The starting design is an antibody Fv that sits across a helix and its flanking loops on an AsnC family protein from Salipiger, of which the sequence here may be a single domain.

Target: MTTCVFVQIRCTPGTTYKVAEDIALKEIHSELYSTSGEWDLLVKLYIPDDADIGHYINENLADVKHIERTLTTLTFKAF

Starting design: VH: DVQLQESGPGLVKPSQSLSLTCSVTGYSITKGYFWNWIRQFPGNKLEWMGYITKKGRIYYNPSLKNRVSITRDTSKNQFFLKLNSVTAEDTARYYCTRLYIEDSYWGQGTLVTVSA VL: DIVMTQSQKFMSTSVGDRVSITCKASQNLENTVAWYQQKPGQSPKLLIYSASSRYTGVPDRFTGSGSGTDFTLTINNMKSEDLADYFCQQKIILPPTFGAGTKLELK

A model of the two together, with the target as the first chain:
Amino acid sequence: MTTCVFVQIRCTPGTTYKVAEDIALKEIHSELYSTSGEWDLLVKLYIPDDADIGHYINENLADVKHIERTLTTLTFKAF
Amino acid sequence: DVQLQESGPGLVKPSQSLSLTCSVTGYSITKGYFWNWIRQFPGNKLEWMGYITKKGRIYYNPSLKNRVSITRDTSKNQFFLKLNSVTAEDTARYYCTRLYIEDSYWGQGTLVTVSA
Amino acid sequence: DIVMTQSQKFMSTSVGDRVSITCKASQNLENTVAWYQQKPGQSPKLLIYSASSRYTGVPDRFTGSGSGTDFTLTINNMKSEDLADYFCQQKIILPPTFGAGTKLELK
């Protein structure tokens, strides 16, 4: 079983596509988009229920350069 | 030191299938990156055909999706191209590559001629 | 598909010249454009990545510039070994695409 999680990512200006490639190489995402507004990227991923969500995300993103901040959103129900 | 080498028949008859192997040394195809096939036509035009990821996910150029298949053998550190129903227009030099923003590795390429 | 346009198919040049090759992308790519050099009988070789960064072993007479949609490869003090085909490439938006190439020839 898995939990759907969204991660919004703010990148150093001018680096969004570089960050997107490095995230894509992790292959943790089901969807990956560039977005307008305060955030630069939106990642949709499914995390195994037996995994620590914070640790899972940190393990996969820690070595990706140019990430300034992230916001992780857990989901509870899909309609 | 990462090296890629293409191999396979250089001559293929029309309507048959083209099959190529990429042998990779110096890096495991399951450790990272995406592993691509690119061909270059007479006249120098380059066309990306598809890639297989480190996890085995496969993406094709939509223009070729119905004719192309990419597979791999992780125990031999190889990945493969199969192109079905070839015509003379598929005559090209075929390269296997590892592409990244900051880096790229290309094989020498192998010429495949489609001729009766 | 992202179209990468190299408007000049051929450029005549002389040893010692400053040569500029242009590439225009059909969409904003930030700086995610690469330049390749290809000599007859050889595979493409990476020269410039991220629009302006030289790949390992590339002489400093090769410089890249531009961002967004407009990119330029400049060769300062052109040498005879620089006669080749030059291609720009993007690979961030699937499918990866290449420019049609610019061939440098002696004048």

Binder residues carry the prefix H: (heavy chain) or L: (light chain), target residues have none, and numbering is sequential along each chain. The structures and binding changes are computed by a model, and none is measured.

At one end of the helix, L:Glu30 hydrogen-bonds to the backbone of Thr16 and Tyr17, while L:Thr32 and L:Ile92 lie against Tyr17. CDR-H3 covers the middle, where H:Tyr100, H:Ile101 and H:Glu102 meet Lys18, Glu21, Asp22 and Leu25. At the other end, H:Phe34 rests on Leu25 and Glu27, and H:Thr53, H:Lys54 and H:Lys55 of CDR-H2 surround Glu27. This is the first working design, on which mutants are built and against which they are judged.

The first mutant changes H:Thr53 to Ala and L:Ile92 to Trp, and predicted affinity decreases. Alanine still touches Glu27 but has no hydroxyl to hydrogen-bond with it, and the neighboring lysines lose bonds to the backbone of Leu25 and Glu27. The larger tryptophan keeps Tyr17 and Glu21 and reaches Ala24, but the added contact may not make up for the disturbance in CDR-H2.

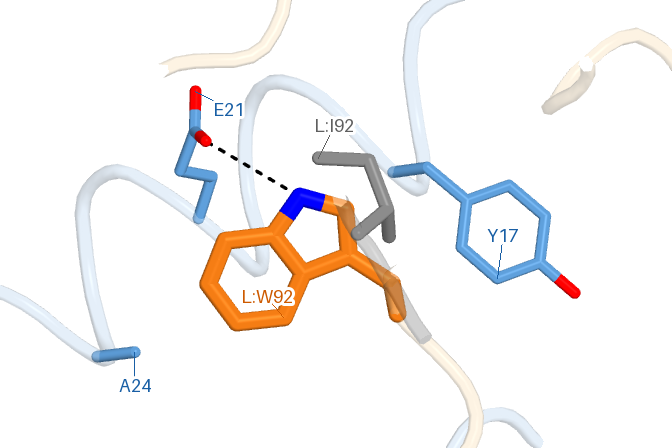
L:Ile92 to Trp beside Tyr17, Glu21 and Ala24, with the old side chain in gray, the new one in orange and target residues in blue. Throughout, dashed lines are the polar contacts of just the one model drawn; some don't hold up in repeat predictions, and the text doesn't count them.

Combining H:Leu99 to Lys, H:Ile101 to His and L:Leu29 to Phe is predicted to weaken binding greatly. The model cannot place this mutant reliably, so its contacts are unknown. The two leucines only graze the target, whereas H:Ile101 lies against Lys18 and Glu21 and bonds to Glu21 through its backbone. A new charge and a polar ring in CDR-H3 may unsettle that loop.

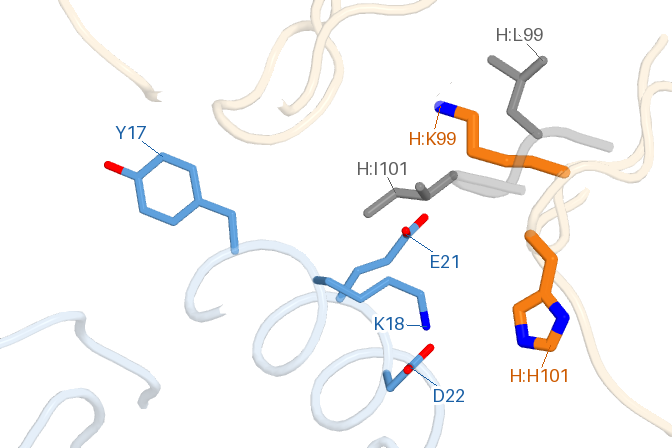
H:Ile101 to His and H:Leu99 to Lys, overlaid on the earlier pose near Tyr17, Lys18, Glu21 and Asp22.

With H:Lys31 to Ser and L:Ile92 to Val, predicted affinity increases. Position H:31 has no lasting contact with the target in either form. Valine, one carbon shorter than isoleucine, stays on Tyr17 and lets go of Glu21, while the backbone of H:Lys54 gains a hydrogen bond to Glu27. The smaller side chain may let the Fv settle more comfortably, though neither edit is tested alone. Both enter the working design.

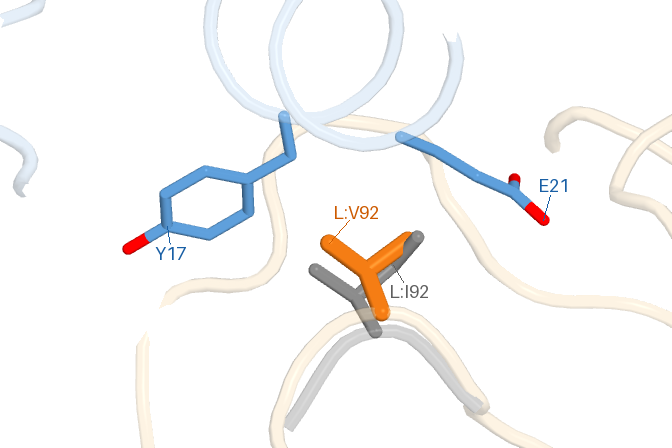
L:Ile92 to Val, shown with Tyr17 and Glu21.

A mutant carrying H:Ile101 to Leu and L:Glu30 to Gln scores below the working design. Leucine keeps Lys18 and the backbone bond to Glu21 but no longer packs against Glu21. Glutamine holds only Tyr17, giving up Gly14 and Thr16. Backbone NH groups at the start of a helix generally welcome a carboxylate, so a neutral amide is probably a poorer partner there.

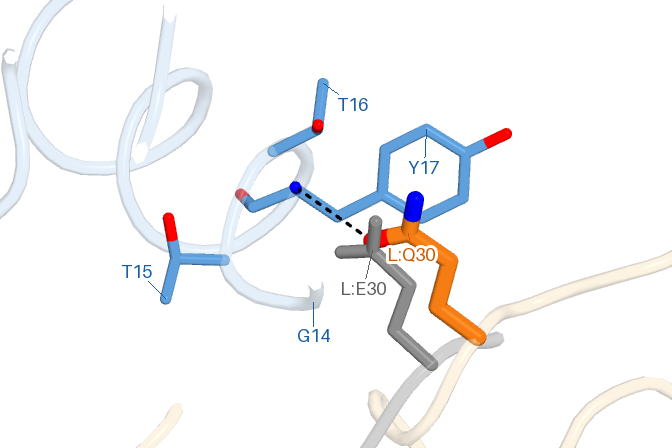
L:Glu30 to Gln next to Gly14, Thr15, Thr16 and Tyr17.

H:Thr53 to Ser, H:Tyr100 to Phe and L:Lys91 to Trp together are predicted to diminish binding sharply. No dependable pose emerges. Phenylalanine lacks the hydroxyl with which tyrosine bonds to Lys18 and Asp22, serine drops a methyl group beside Glu27, and tryptophan adds bulk where lysine just brushes Glu21. Any of these could contribute.

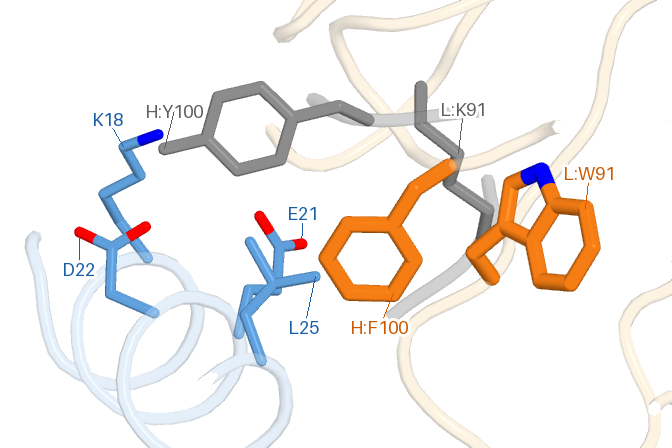
H:Tyr100 to Phe and L:Lys91 to Trp, with Lys18, Glu21, Asp22 and Leu25.

Changing H:Tyr100 to Arg, L:Ser53 to Thr and L:Ile93 to Pro is predicted to boost binding. Arginine keeps only the contact with Leu25, giving up the tyrosine's hydrogen bonds and its packing on Glu21. Its positive charge may suit the nearby Glu21 and Asp22, although no steady salt bridge appears. Proline touches Tyr17 as isoleucine does and may stiffen CDR-L3, while L:Thr53 stays clear of the target. Elsewhere, H:Phe34 gains Ala24, and L:Glu30 adds a hydrogen bond to Thr16 while packing less on Tyr17. All three edits are carried forward.

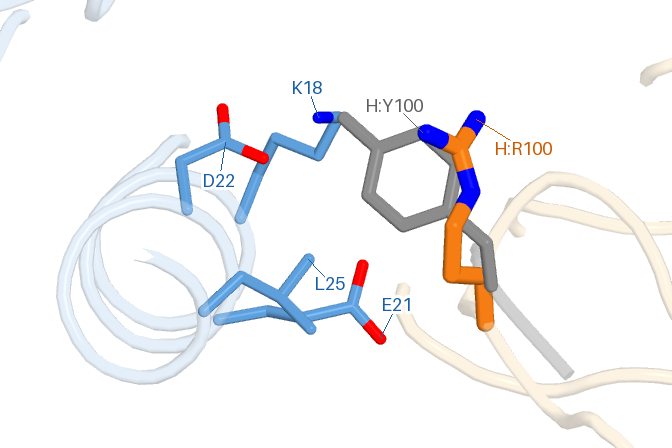
H:Tyr100 to Arg, shown with Lys18, Glu21, Asp22 and Leu25.

Predicted affinity decreases steeply with H:Tyr33 to Phe, H:Arg57 to Gln and L:Thr32 to Ile. The model finds no convincing placement. In the working design, H:Arg57 bonds to the backbone of His29, which the shorter glutamine may not reach. The other edits each remove a hydroxyl, one at the edge of Leu25 and one beside Tyr17.

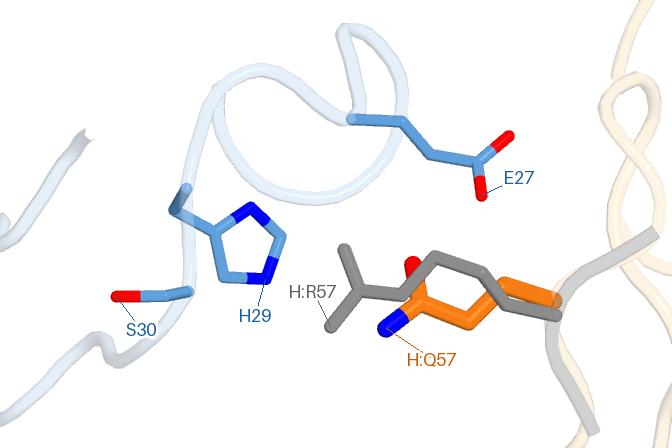
H:Arg57 to Gln, overlaid on the earlier pose near Glu27, His29 and Ser30.

The pair L:Asn28 to Asp and L:Thr32 to Pro scores far below the working design. Proline still touches Tyr17, but both L:28 and L:Glu30 lose hydrogen bonds to that residue, which suggests that CDR-L1 is distorted. H:Ile101 also leaves Lys18, and H:Phe34 leaves Glu27. H:Arg100 forms salt bridges with Glu21 and Asp22, but these do not rescue the mutant.

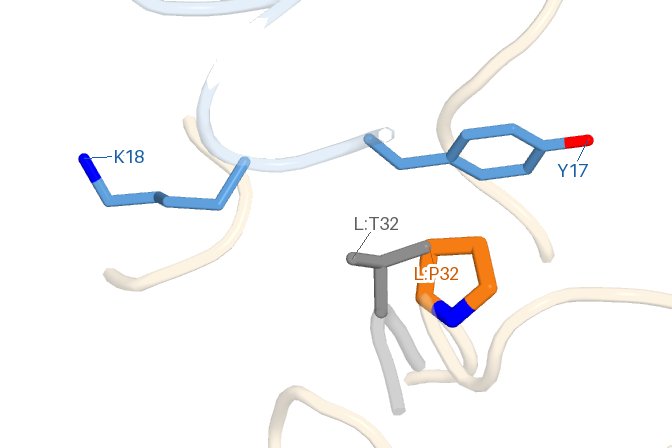
L:Thr32 to Pro beside Tyr17 and Lys18.

H:Tyr33 to Arg, H:Ile101 to Leu and L:Leu29 to Phe are jointly predicted to weaken binding by a wide margin. The pose is too uncertain to read. L:Leu29 now rests on Tyr17, where a larger ring may crowd the loop, and arginine brings a charge near the nonpolar Leu25. H:Leu101 also appears in an earlier mutant that keeps its pose, so it is unlikely to be the whole cause.

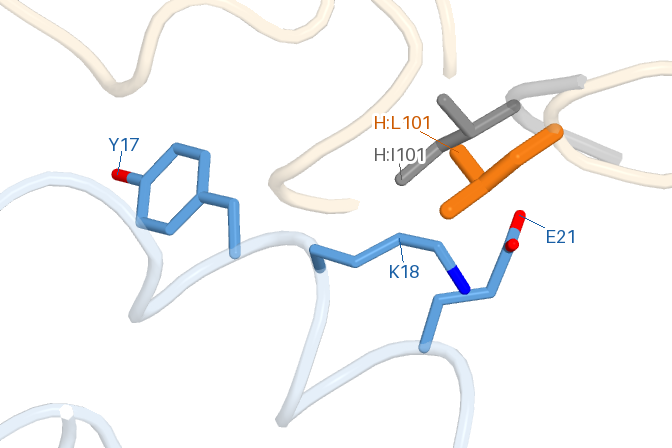
H:Ile101 to Leu, overlaid on the earlier pose near Tyr17, Lys18 and Glu21.

When H:Tyr59 to Asn and L:Thr53 to Asn accompany H:Arg100 to Tyr, predicted affinity decreases. The restored tyrosine regains its hydrogen bonds to Lys18 and Asp22 and packs on Glu21 as well as Leu25, so the contacts do not explain the loss. The result fits a preference for positive charge at H:100, but the asparagines could act indirectly despite making no stable contact with the target.

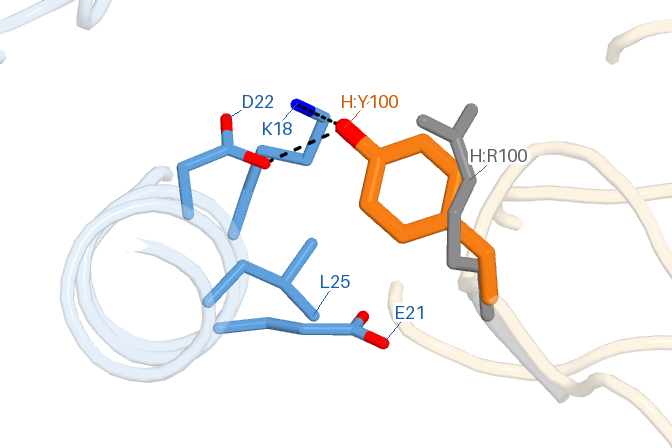
H:Arg100 to Tyr, shown with Lys18, Glu21, Asp22 and Leu25.

A mutant with H:Lys54 to Tyr, L:Asn28 to Gln and L:Thr32 to Val is predicted to diminish binding severely. It has no trustworthy pose, and its edits touch both ends of the site. H:Lys54 bonds to Glu27 and to the backbone of Leu25, where a positive charge probably suits the end of the helix better than an aromatic ring does. The light-chain edits both alter residues that hold Tyr17.

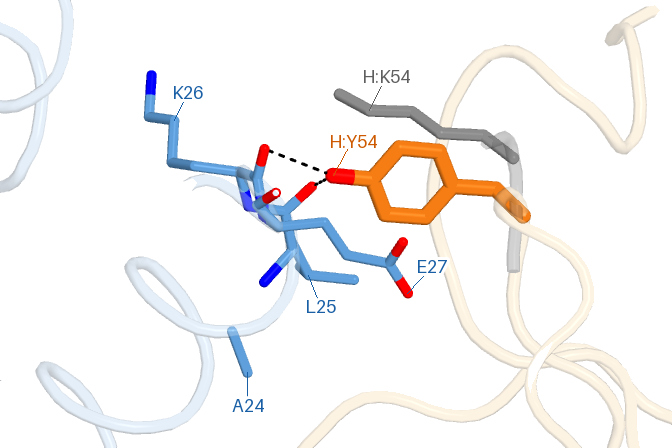
H:Lys54 to Tyr near Ala24, Leu25, Lys26 and Glu27.

Pairing H:Thr53 to Ala with L:Val92 to Leu scores well below the working design. Leucine reaches Glu21 as well as Tyr17. As in the first mutant, alanine loses the hydrogen bond to Glu27, and the lysines lose bonds to the backbone of Leu25 and Glu27. New bonds from H:Lys55 to Lys26 and from H:Gly56 to Glu27 do not compensate. The repeated pattern suggests that the threonine organizes this loop, though both mutants also enlarge L:92.

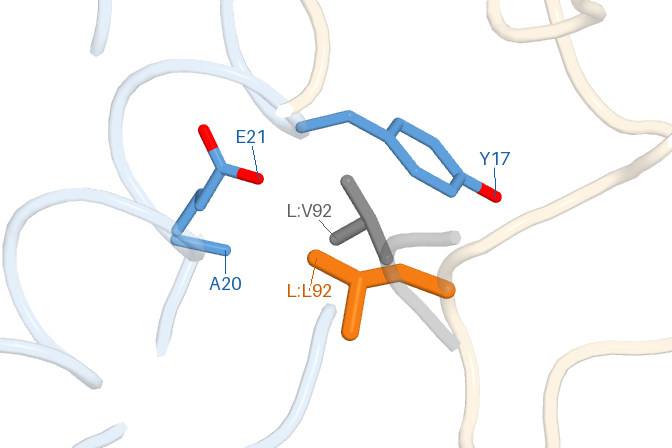
L:Val92 to Leu, shown with Tyr17, Ala20 and Glu21.

Introducing H:Tyr33 to Trp, H:Phe34 to Leu and L:Leu29 to Phe brings a large decrease in predicted affinity. Phenylalanine at H:34 spans Ala24, Leu25 and Glu27, whereas leucine covers only Leu25. H:Trp33 has no settled contact, L:Phe29 hardly reaches Tyr17, and H:Glu102 comes off Lys18. H:Arg57 gains Glu27 and H:Arg100 pairs with Glu21, but the lost packing seems to matter more.

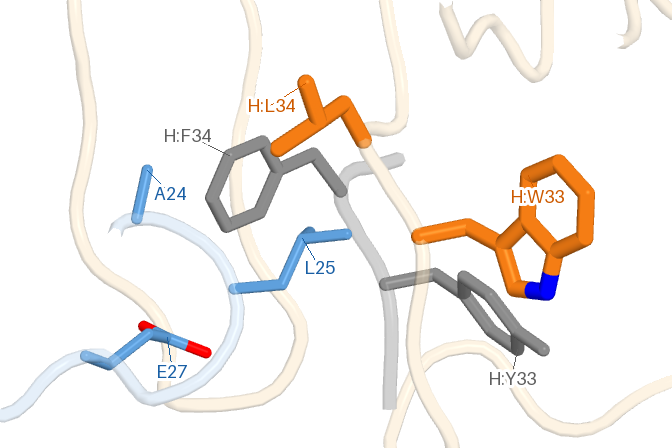
H:Phe34 to Leu and H:Tyr33 to Trp beside Ala24, Leu25 and Glu27.

L:Glu30 to Gly with L:Pro93 to Phe is predicted to weaken binding. Glutamate lies along Gly14, Thr15 and Thr16 and hydrogen-bonds to Thr16 and Tyr17, and glycine has no side chain to do this. Both new residues only skim Tyr17, and H:Arg57 loses its bond to His29. The start of the helix is left largely unattended, a likely reason for the drop.

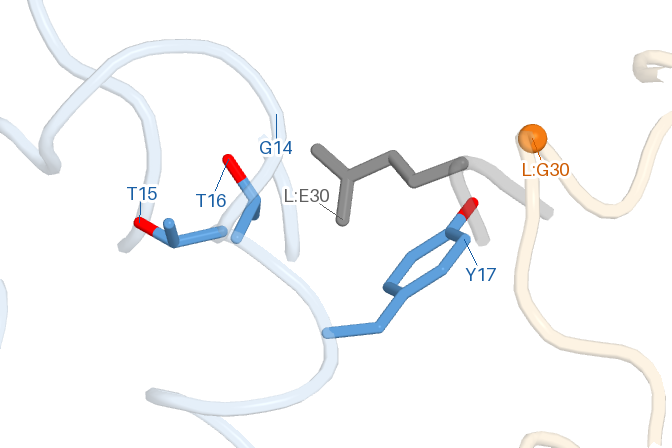
L:Glu30 to Gly next to Gly14, Thr15, Thr16 and Tyr17.

The combination of H:Tyr33 to Phe and L:Glu30 to Thr scores far below the working design. Position H:33 remains at the fringe of Leu25. Threonine touches Tyr17 but makes none of the glutamate's hydrogen bonds, probably because it is short and uncharged. L:Pro93 slips off Tyr17 and H:Phe34 off Glu27, and salt bridges from H:Arg100 to Glu21 and Asp22 again fail to offset the losses.

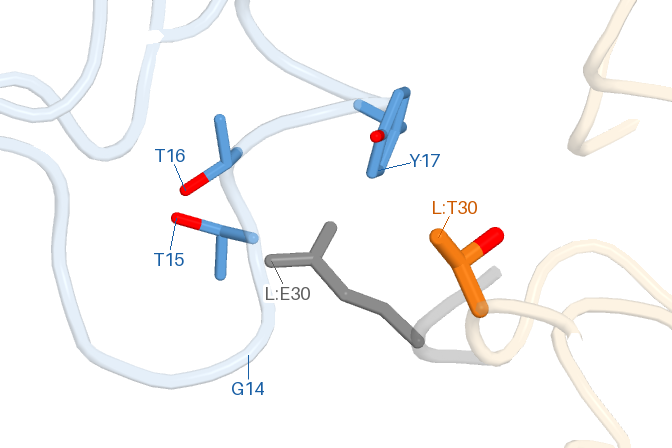
L:Glu30 to Thr, shown with Gly14, Thr15, Thr16 and Tyr17.

With H:Arg100 to Phe, H:Glu102 to Thr and L:Glu30 to Arg, predicted affinity decreases markedly. The model settles on no clear pose. These edits remove a positive charge near Glu21 and Asp22, remove a negative charge beside Lys18, and reverse the charge facing the start of the helix. Each plausibly worsens the electrostatic match.

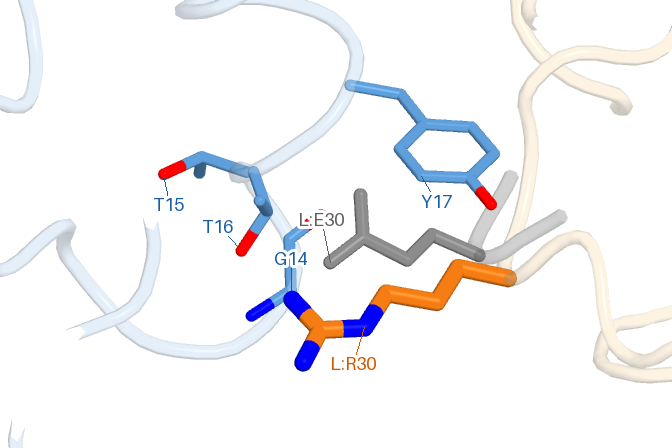
L:Glu30 to Arg, overlaid on the earlier pose near Gly14, Thr15, Thr16 and Tyr17.

The best design overall is the sixth mutant, which differs from the start by H:Lys31 to Ser, H:Tyr100 to Arg, L:Ser53 to Thr, L:Ile92 to Val and L:Ile93 to Pro. It is predicted to bind far more strongly than the starting design, and its modelled interface is moderately confident.

Final design: VH: DVQLQESGPGLVKPSQSLSLTCSVTGYSITSGYFWNWIRQFPGNKLEWMGYITKKGRIYYNPSLKNRVSITRDTSKNQFFLKLNSVTAEDTARYYCTRLRIEDSYWGQGTLVTVSA VL: DIVMTQSQKFMSTSVGDRVSITCKASQNLENTVAWYQQKPGQSPKLLIYSASTRYTGVPDRFTGSGSGTDFTLTINNMKSEDLADYFCQQKVPLPPTFGAGTKLELK

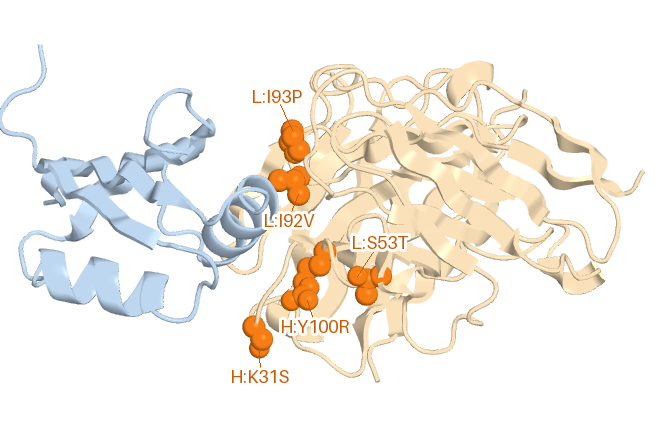
The whole final complex, with the target in pale blue, the binder in pale orange and the side chains that differ from the start as orange spheres.

The predictions favor a binder that holds both ends of the helix, although every mutant combines edits and single-position preferences remain inferences. At the Gly14 to Tyr17 end, they favor glutamate at L:30 to accept backbone hydrogen bonds, with Gln, Gly, Thr and Arg all appearing in lower-scoring mutants. Around Tyr17 they favor modest side chains: L:Asn28, L:Leu29, L:Thr32, L:Val92 and L:Pro93. In the middle, they favor H:Ile101 against Lys18 and Glu21, the acidic H:Glu102 beside Lys18, and the long, basic H:Arg100 on Leu25. At the Glu27 end, they favor the ring of H:Phe34, the hydroxyl of H:Thr53, and the basic H:Lys54, H:Lys55 and H:Arg57 along the target's backbone.

The predictions weigh against extra bulk at L:29 and L:92, and against replacing L:Thr32 or H:Tyr33, even though the latter scarcely meets the target. They also disfavor trading the hydrogen bonds at either end of the helix for more packing or salt bridges in the middle.